Editing a minibinder against a Bacteroidota F5/8 type C domain-containing protein

The target was an F5/8 type C domain-containing protein from Bacteroidota, possibly a single domain of it.

Target sequence: MVVSNYGTEEKIVSDSTSIIQIKETMNGINWNEFHQVILSTDDHNWIEVGGSLIEDGLSSVYEENGQSFIINKPPSSIDHMTGILISYFNGDGKFKQENKYK

Starting binder: SPARRAFEEAADELERRIEEKKAGIPVDREEVRRLVRQALANASDEDLPRLKRILMRLLIVGGDSEEDQDFYHELYLRTRREIKEIVRRRR

Structure prediction before any mutation:
């Protein structure tokens, strides 16, 4: 799991991720600044959420087997983005069902 | 250095274009593509976080029409992939 912070260039790389770790990471970020959180299975399979609550808004991108897709409507909240990450982690496909990606 | 100056000029210009877009001022999409390529060509490892932020800001702000949305979506995805390749090669 990778986190970028454009004020302090913090990167957190984890070989093991859990739902608790996802929630703690998302809740511990100051989303008034620009950040991105990425979950990666491999170079061709990953999901990203990010942006800023204050600056320009939020977004999400995922790549599946080398094809990349961008969320059609911005995520509405940090909790929304957290739910996207948890769905990806669980592999249940709900994030694709509940959100339109293009 | 000339590369650092070229990156900073492109990044500053891109940030101005983002603010113009937010204000409803028309922005030339091909100029944005040129500036992104200039920034990418001149970015050091320390510059990449700023460039990634600019790309996502363009993605979020850039979509007044479906045509604009498609352009900024393609720009984001293509450039993100190129940054990943550059980082891989510098290791």
């Amino acid at each position: 799991m990778v986190v970028s912070n454009y004020g302090t260039e913090e990167k957190i790389v984890s070989d093991s991720t859990s739902i608790i770790q996802i929630k703690e990471t998302m809740n511990g970020i100051n989303w008034n600044e620009f950040h991105q959180v990425i979950l990666s299975t491999d170079d061709h399979n990953w999901i990203e959420v990010g942006g800023s609550l204050i600056e320009d808004g939020l977004s999400s991108v995922y790549e599946e087997n080398g094809q990349s897709f961008i969320i059609n409507k911005p995520p509405s909240s940090i909790d929304h983005m957290t739910g996207i990450l948890i769905s990806y982690f669980n592999g249940d496909g709900k994030f694709k069902q509940e959100n339109k990606y293009k | 250095s000339p590369a650092r100056r070229a990156f900073e000029e492109a990044a500053d210009e891109l940030e101005r274009r983002i603010e113009e877009k937010k204000a409803g001022i028309p922005v030339d999409r091909e100029e944005v593509r040129r500036l992104v390529r200039q920034a990418l060509a001149n970015a050091s490892d320390e510059d990449l976080p700023r460039l990634k932020r600019i790309l996502m800001r363009l993605l979020i702000v850039g979509g007044d029409s479906e045509e604009d949305q498609d352009f900024y979506h393609e720009l984001y995805l293509r450039t993100r992939r190129e940054i990943k390749e550059i980082v891989r090669r510098r290791r």

All structures and binding effects here were computed, not measured.

Step 1 made the binder edits K22L and R53H, and predicted affinity fell. Lys22 in helix 1 had formed a salt bridge with target Asp56, and Arg53 in helix 3 another with target Glu55. Leucine only grazed these acids, while histidine stayed against target Tyr6 and Phe34 and hydrogen-bonded to the Gly7 backbone. Losing the charge pairs probably outweighed that bond.

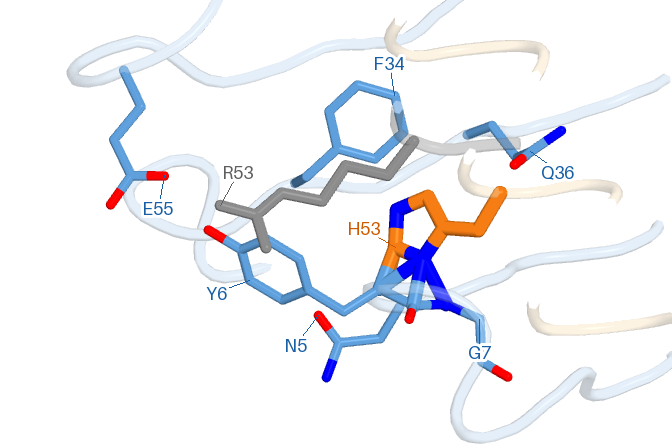
R53H near target Tyr6, Gly7, Phe34 and Glu55, with the old side chain gray, the new one orange and target residues blue. In every panel, a dashed line is a polar contact in that particular model; the text goes by what most predictions agree on, which may be fewer bonds.

Step 2, P49V with R53K, left the prediction about level. In helix 3, Pro49 had just brushed target Tyr6, whereas valine rested on Thr8. Lys53 kept target Phe34 but let go of Tyr6 and Glu55. The changes may have offset each other, and the start remained the working design.

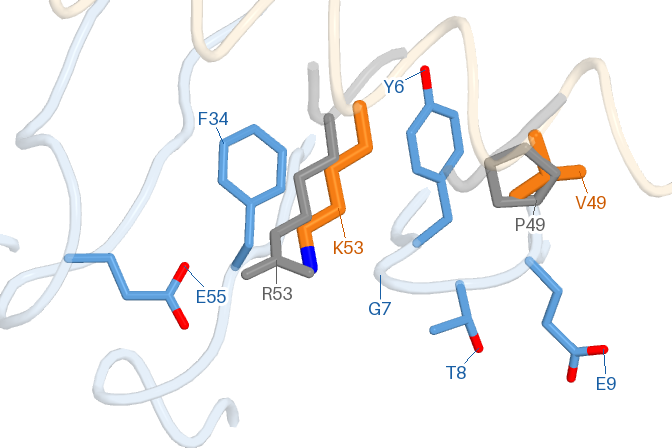
R53K and P49V beside target Tyr6, Thr8, Phe34 and Glu55.

With R53E and R57N, step 3 came out behind in the prediction. Glu53 retained only target Phe34. Further along helix 3, Asn57 replaced arginine's salt bridge to target Asp56 with a hydrogen bond. Removing positive charge and adding negative charge likely suited this acidic loop poorly.

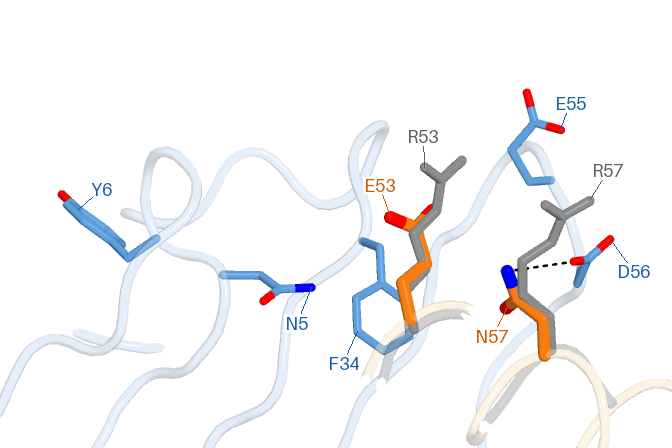
R53E and R57N with target Phe34, Glu55 and Asp56.

Step 4 combined K22Y and I60M and ranked lower. Lys22 had paired with target Asp56, and Ile60 in helix 3 had lain along the target from Asp56 to Ser59. The variant could not be placed reliably, so its contacts offered no explanation.

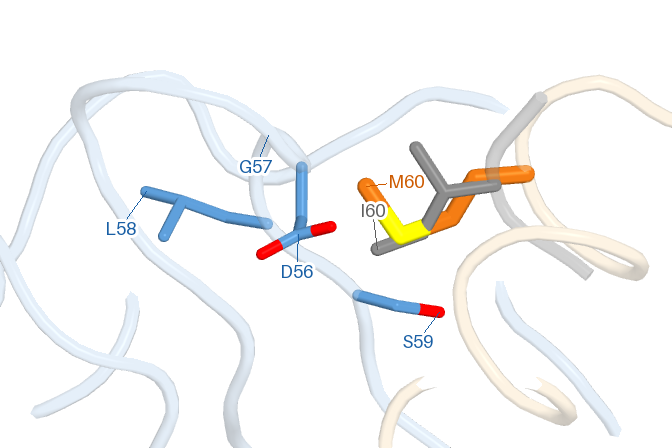
I60M and target Asp56, Gly57, Leu58 and Ser59.

Step 5 introduced R53L and R80N, which were expected to make a weaker binder. Leu53 spread over target Tyr6, Gly7, Phe34 and Gln36 but could not pair with Glu55. In helix 4, Arg80 had leaned on target Trp46 and formed a salt bridge with Glu48; the shorter asparagine held neither. The extra nonpolar contact apparently did not cover these losses.

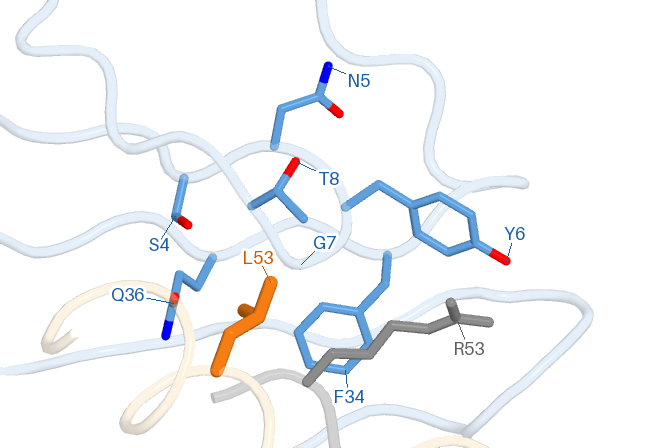
R53L among target Tyr6, Gly7, Phe34 and Gln36.

K22R and P49G, in step 6, made little difference to predicted affinity. Arg22 preserved the salt bridge to target Asp56 and added a hydrogen bond to the Glu55 backbone, though binder Arg53 lost its pairing with Glu55. Gly49, like the proline, hardly met the target. The working design was unchanged.

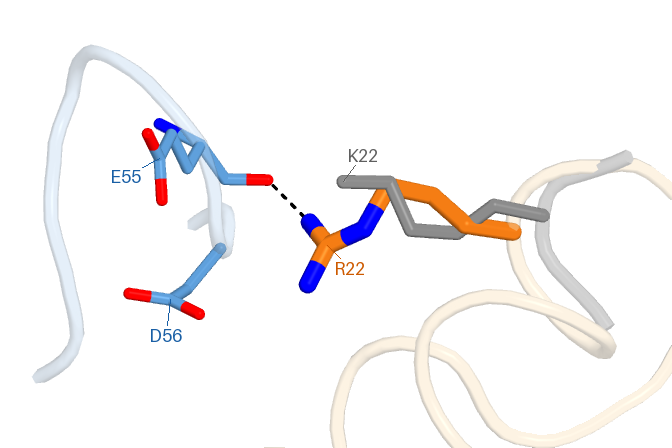
K22R next to target Glu55 and Asp56.

Step 7 tried E46Q and I60Q, and the design ranked lower. Binder position 46 made no lasting contact in either form. Gln60 stayed on target Asp56 and hydrogen-bonded to the Gly57 backbone but left Leu58 and Ser59, suggesting that a polar group was a poor substitute for isoleucine's nonpolar bulk.

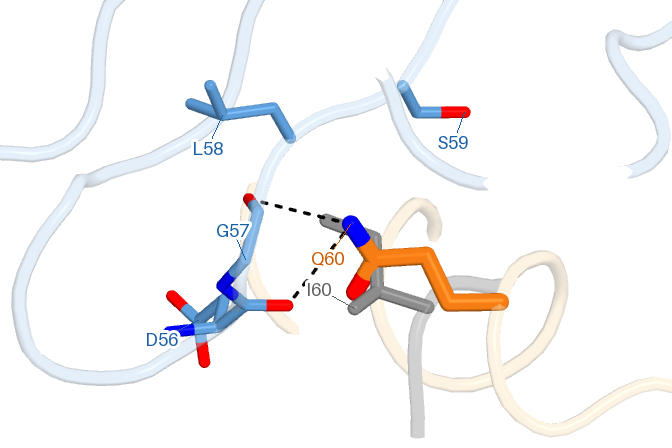
I60Q against target Asp56 through Ser59.

Predicted affinity dropped in step 8, with R57N and V61N. Asn57 again offered target Asp56 a hydrogen bond in place of a salt bridge, and Asn61 lost valine's contact with the same residue. Binder Arg53 took up a pairing with Asp56 while Lys22 gave one up. Overall, the hold on this loop seemed looser.

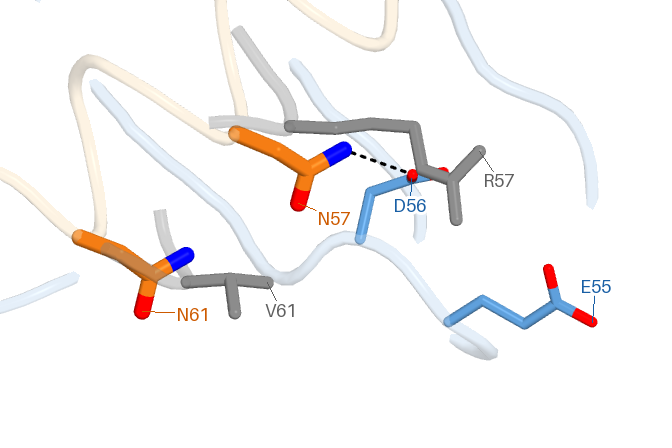
R57N and V61N near target Glu55 and Asp56.

Step 9 paired R53H with M56F and came out ahead in the prediction, becoming the working design. His53 kept target Tyr6 and Phe34 and met Glu55 through a hydrogen bond instead of a salt bridge. In helix 3, Met56 had touched target Phe34, Gln36, Glu48 and Gly50; Phe56 covered Phe34, Gly50, Gly51 and Ser59. A flat ring plausibly fitted well where glycines left the surface open, although neither edit was tested alone.

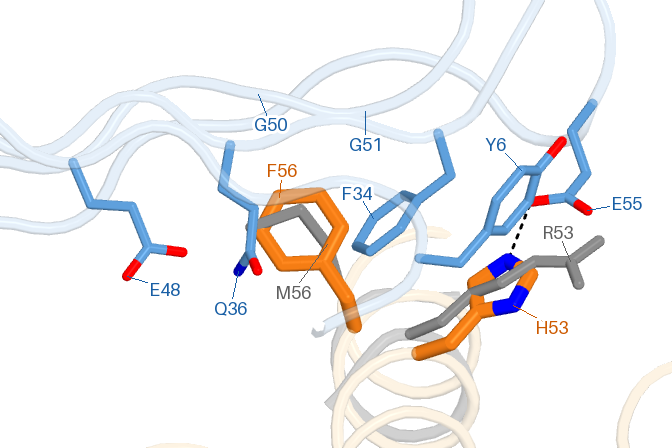
M56F and R53H with target Tyr6, Phe34, Gly50, Gly51 and Glu55.

After I60L and R80I in step 10, predicted affinity fell sharply. These edits reshaped the side chain lying on target Asp56 to Leu58 and removed the charge paired with target Glu48. No dependable binding arrangement emerged, so the cause could not be traced.

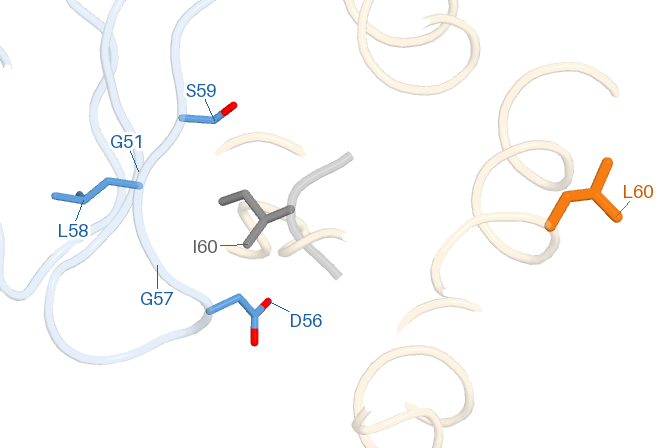
I60L near target Asp56, Gly57 and Leu58, with the variant laid onto the earlier design's pose.

Step 11 made K52R and K84R, and predicted affinity rose. In helix 3, Lys52 had simply touched target Gly7; arginine hydrogen-bonded to its backbone and formed a salt bridge with Glu9. In helix 4, Lys84 had by now only skimmed target Asp43, whereas arginine bonded to its backbone. Arginine's reach and broad hydrogen-bonding head may have helped at either site. Both edits were carried forward.

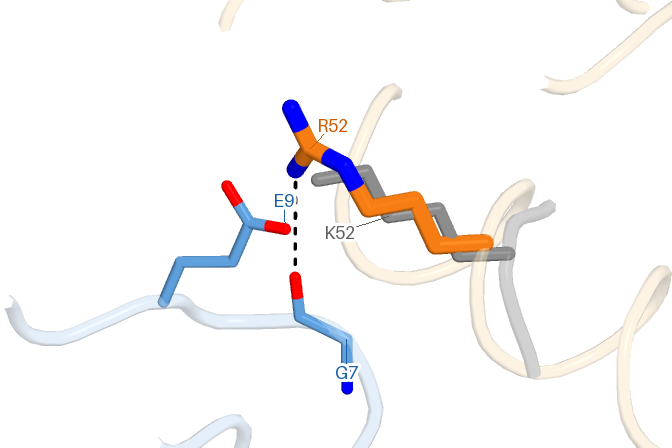
K52R beside target Gly7 and Glu9.

Step 12, R52H with I60L, was expected to be a much weaker binder. His52 bonded to target Gln36, abandoning Gly7 and Glu9. Leu60 touched target Asp56 and Gly57 just as isoleucine had, though binder Arg57 lost some contact with Asp56. Losing Arg52's polar contacts was the most visible cost, but leucine's different branching could also have mattered.

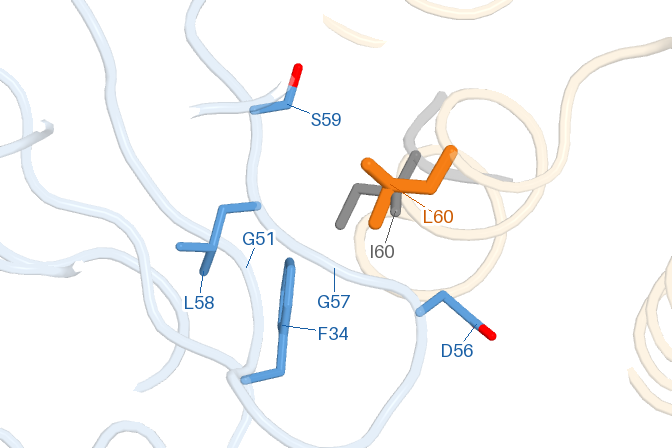
I60L with target Asp56, Gly57 and their neighbors.

Q69R and R91Q ranked higher in step 13 and joined the working design. In helix 4, Gln69 had scarcely reached target Lys102; arginine lay against it despite their like charges, and binder Asp70 lost its salt bridge there. Binder position 91 made no stable contact either way. Elsewhere, binder Leu59 gained target Val61 and binder His73 hydrogen-bonded to target Ser68. Those shifts might have helped, but the edited residues' contacts did not explain the gain.

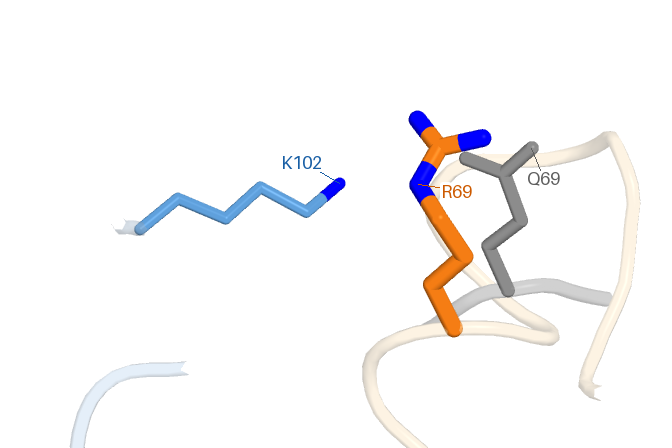
Q69R alongside target Lys102.

Step 14 applied K22R and R80L and came out far behind in the prediction. Arg22 kept the salt bridge to target Asp56 and added contact with Glu55. Leu80 still touched target Trp46 but could not pair with Glu48, and binder Arg52 slipped off target Gly7. Since K22R had been tolerated in step 6, suspicion fell mainly on losing Arg80's charge.

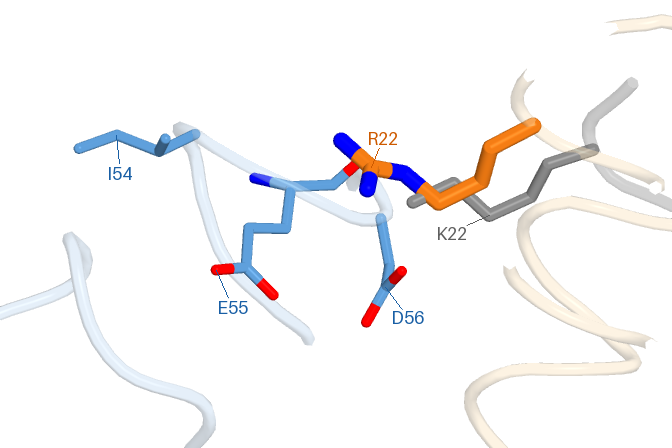
K22R near target Glu55 and Asp56.

Step 15 brought E66N and R69E, with a large fall in predicted affinity. In helix 4, Asn66 lost glutamate's faint contact with target Lys102, while Glu69 formed a salt bridge to it. That attractive pairing did not account for the result. The loss of binder His73's bond to target Ser68 and binder Arg88's salt bridge to target Asp43 may have counted for more.

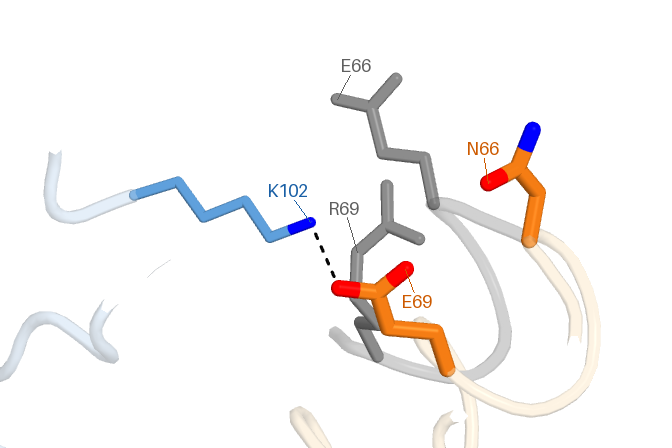
R69E and E66N with target Lys102.

With E66R and H73V, step 16 ranked much lower. Arg66 found no lasting partner. His73 in helix 4 had lain across target Ser68, Phe69 and Ile70 while bonding to Ser68; valine, smaller and nonpolar, only grazed this strand. Binder Arg52 also lost target Glu9. The uncovered strand was a likely contributor.

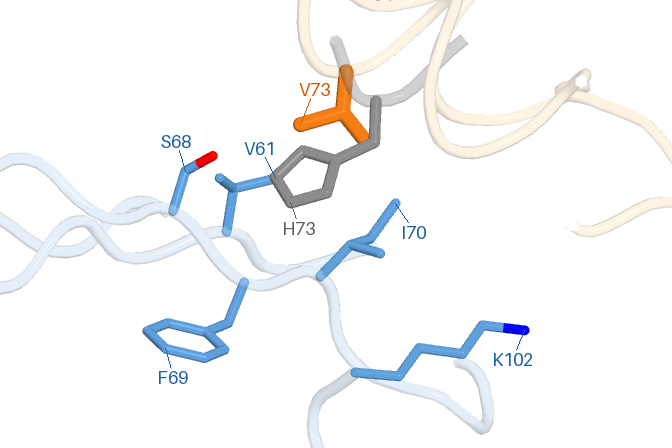
H73V facing target Ser68, Phe69 and Ile70.

Step 17, E30R with H73Q, was expected to bind more weakly. Position 30 in helix 2 stayed clear of the target. Gln73 bonded to the backbone of target Ser68 and touched Ile70 but lost Phe69, suggesting that an amide could replace only part of the histidine ring's role.

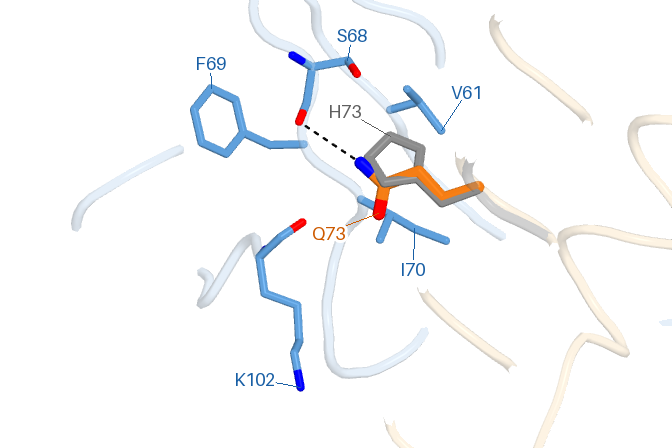
H73Q against target Ser68, Phe69 and Ile70.

The best design came from step 13 and carried K52R, R53H, M56F, Q69R, K84R and R91Q. It ranked far higher than the start, with a confidently predicted interface.

Final binder: SPARRAFEEAADELERRIEEKKAGIPVDREEVRRLVRQALANASDEDLPRLRHILFRLLIVGGDSEEDRDFYHELYLRTRREIREIVRRRQ

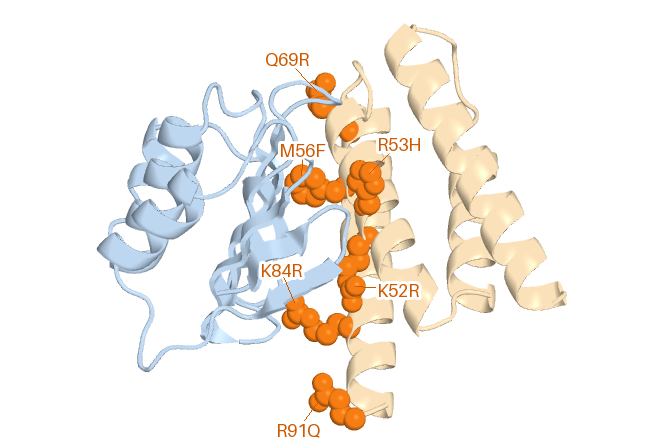
The final complex, with the target pale blue, the binder pale orange and side chains differing from the start as orange spheres.

Taken together, the predictions favored positive binder residues facing the target's acids: Lys22 and Arg57 at Asp56, Arg52 at Glu9, Arg80 at Glu48, Arg81 at Glu63, and Arg84 and Arg88 at Asp43. Between these, they favored rings and nonpolar side chains. Binder His53 lay on target Tyr6 and Phe34, Phe56 over Phe34 and Gly50, Leu59 on Val61 and Ile70, Ile60 on Asp56 and Gly57, and His73 across Ser68 to Ile70. Binder Tyr76 added a hydrogen bond to target Glu48, and Leu77 rested on target Trp46 and Ser68.

The predictions went against variants that removed the charge at binder positions 22, 52, 57 or 80, or replaced Ile60 or His73, even with leucine at 60. An apparent charge match was not enough either, since the design with Arg69 beside target Lys102 ranked well above the variant with Glu69. Every step changed two residues, so these preferences remained inferences about individual positions.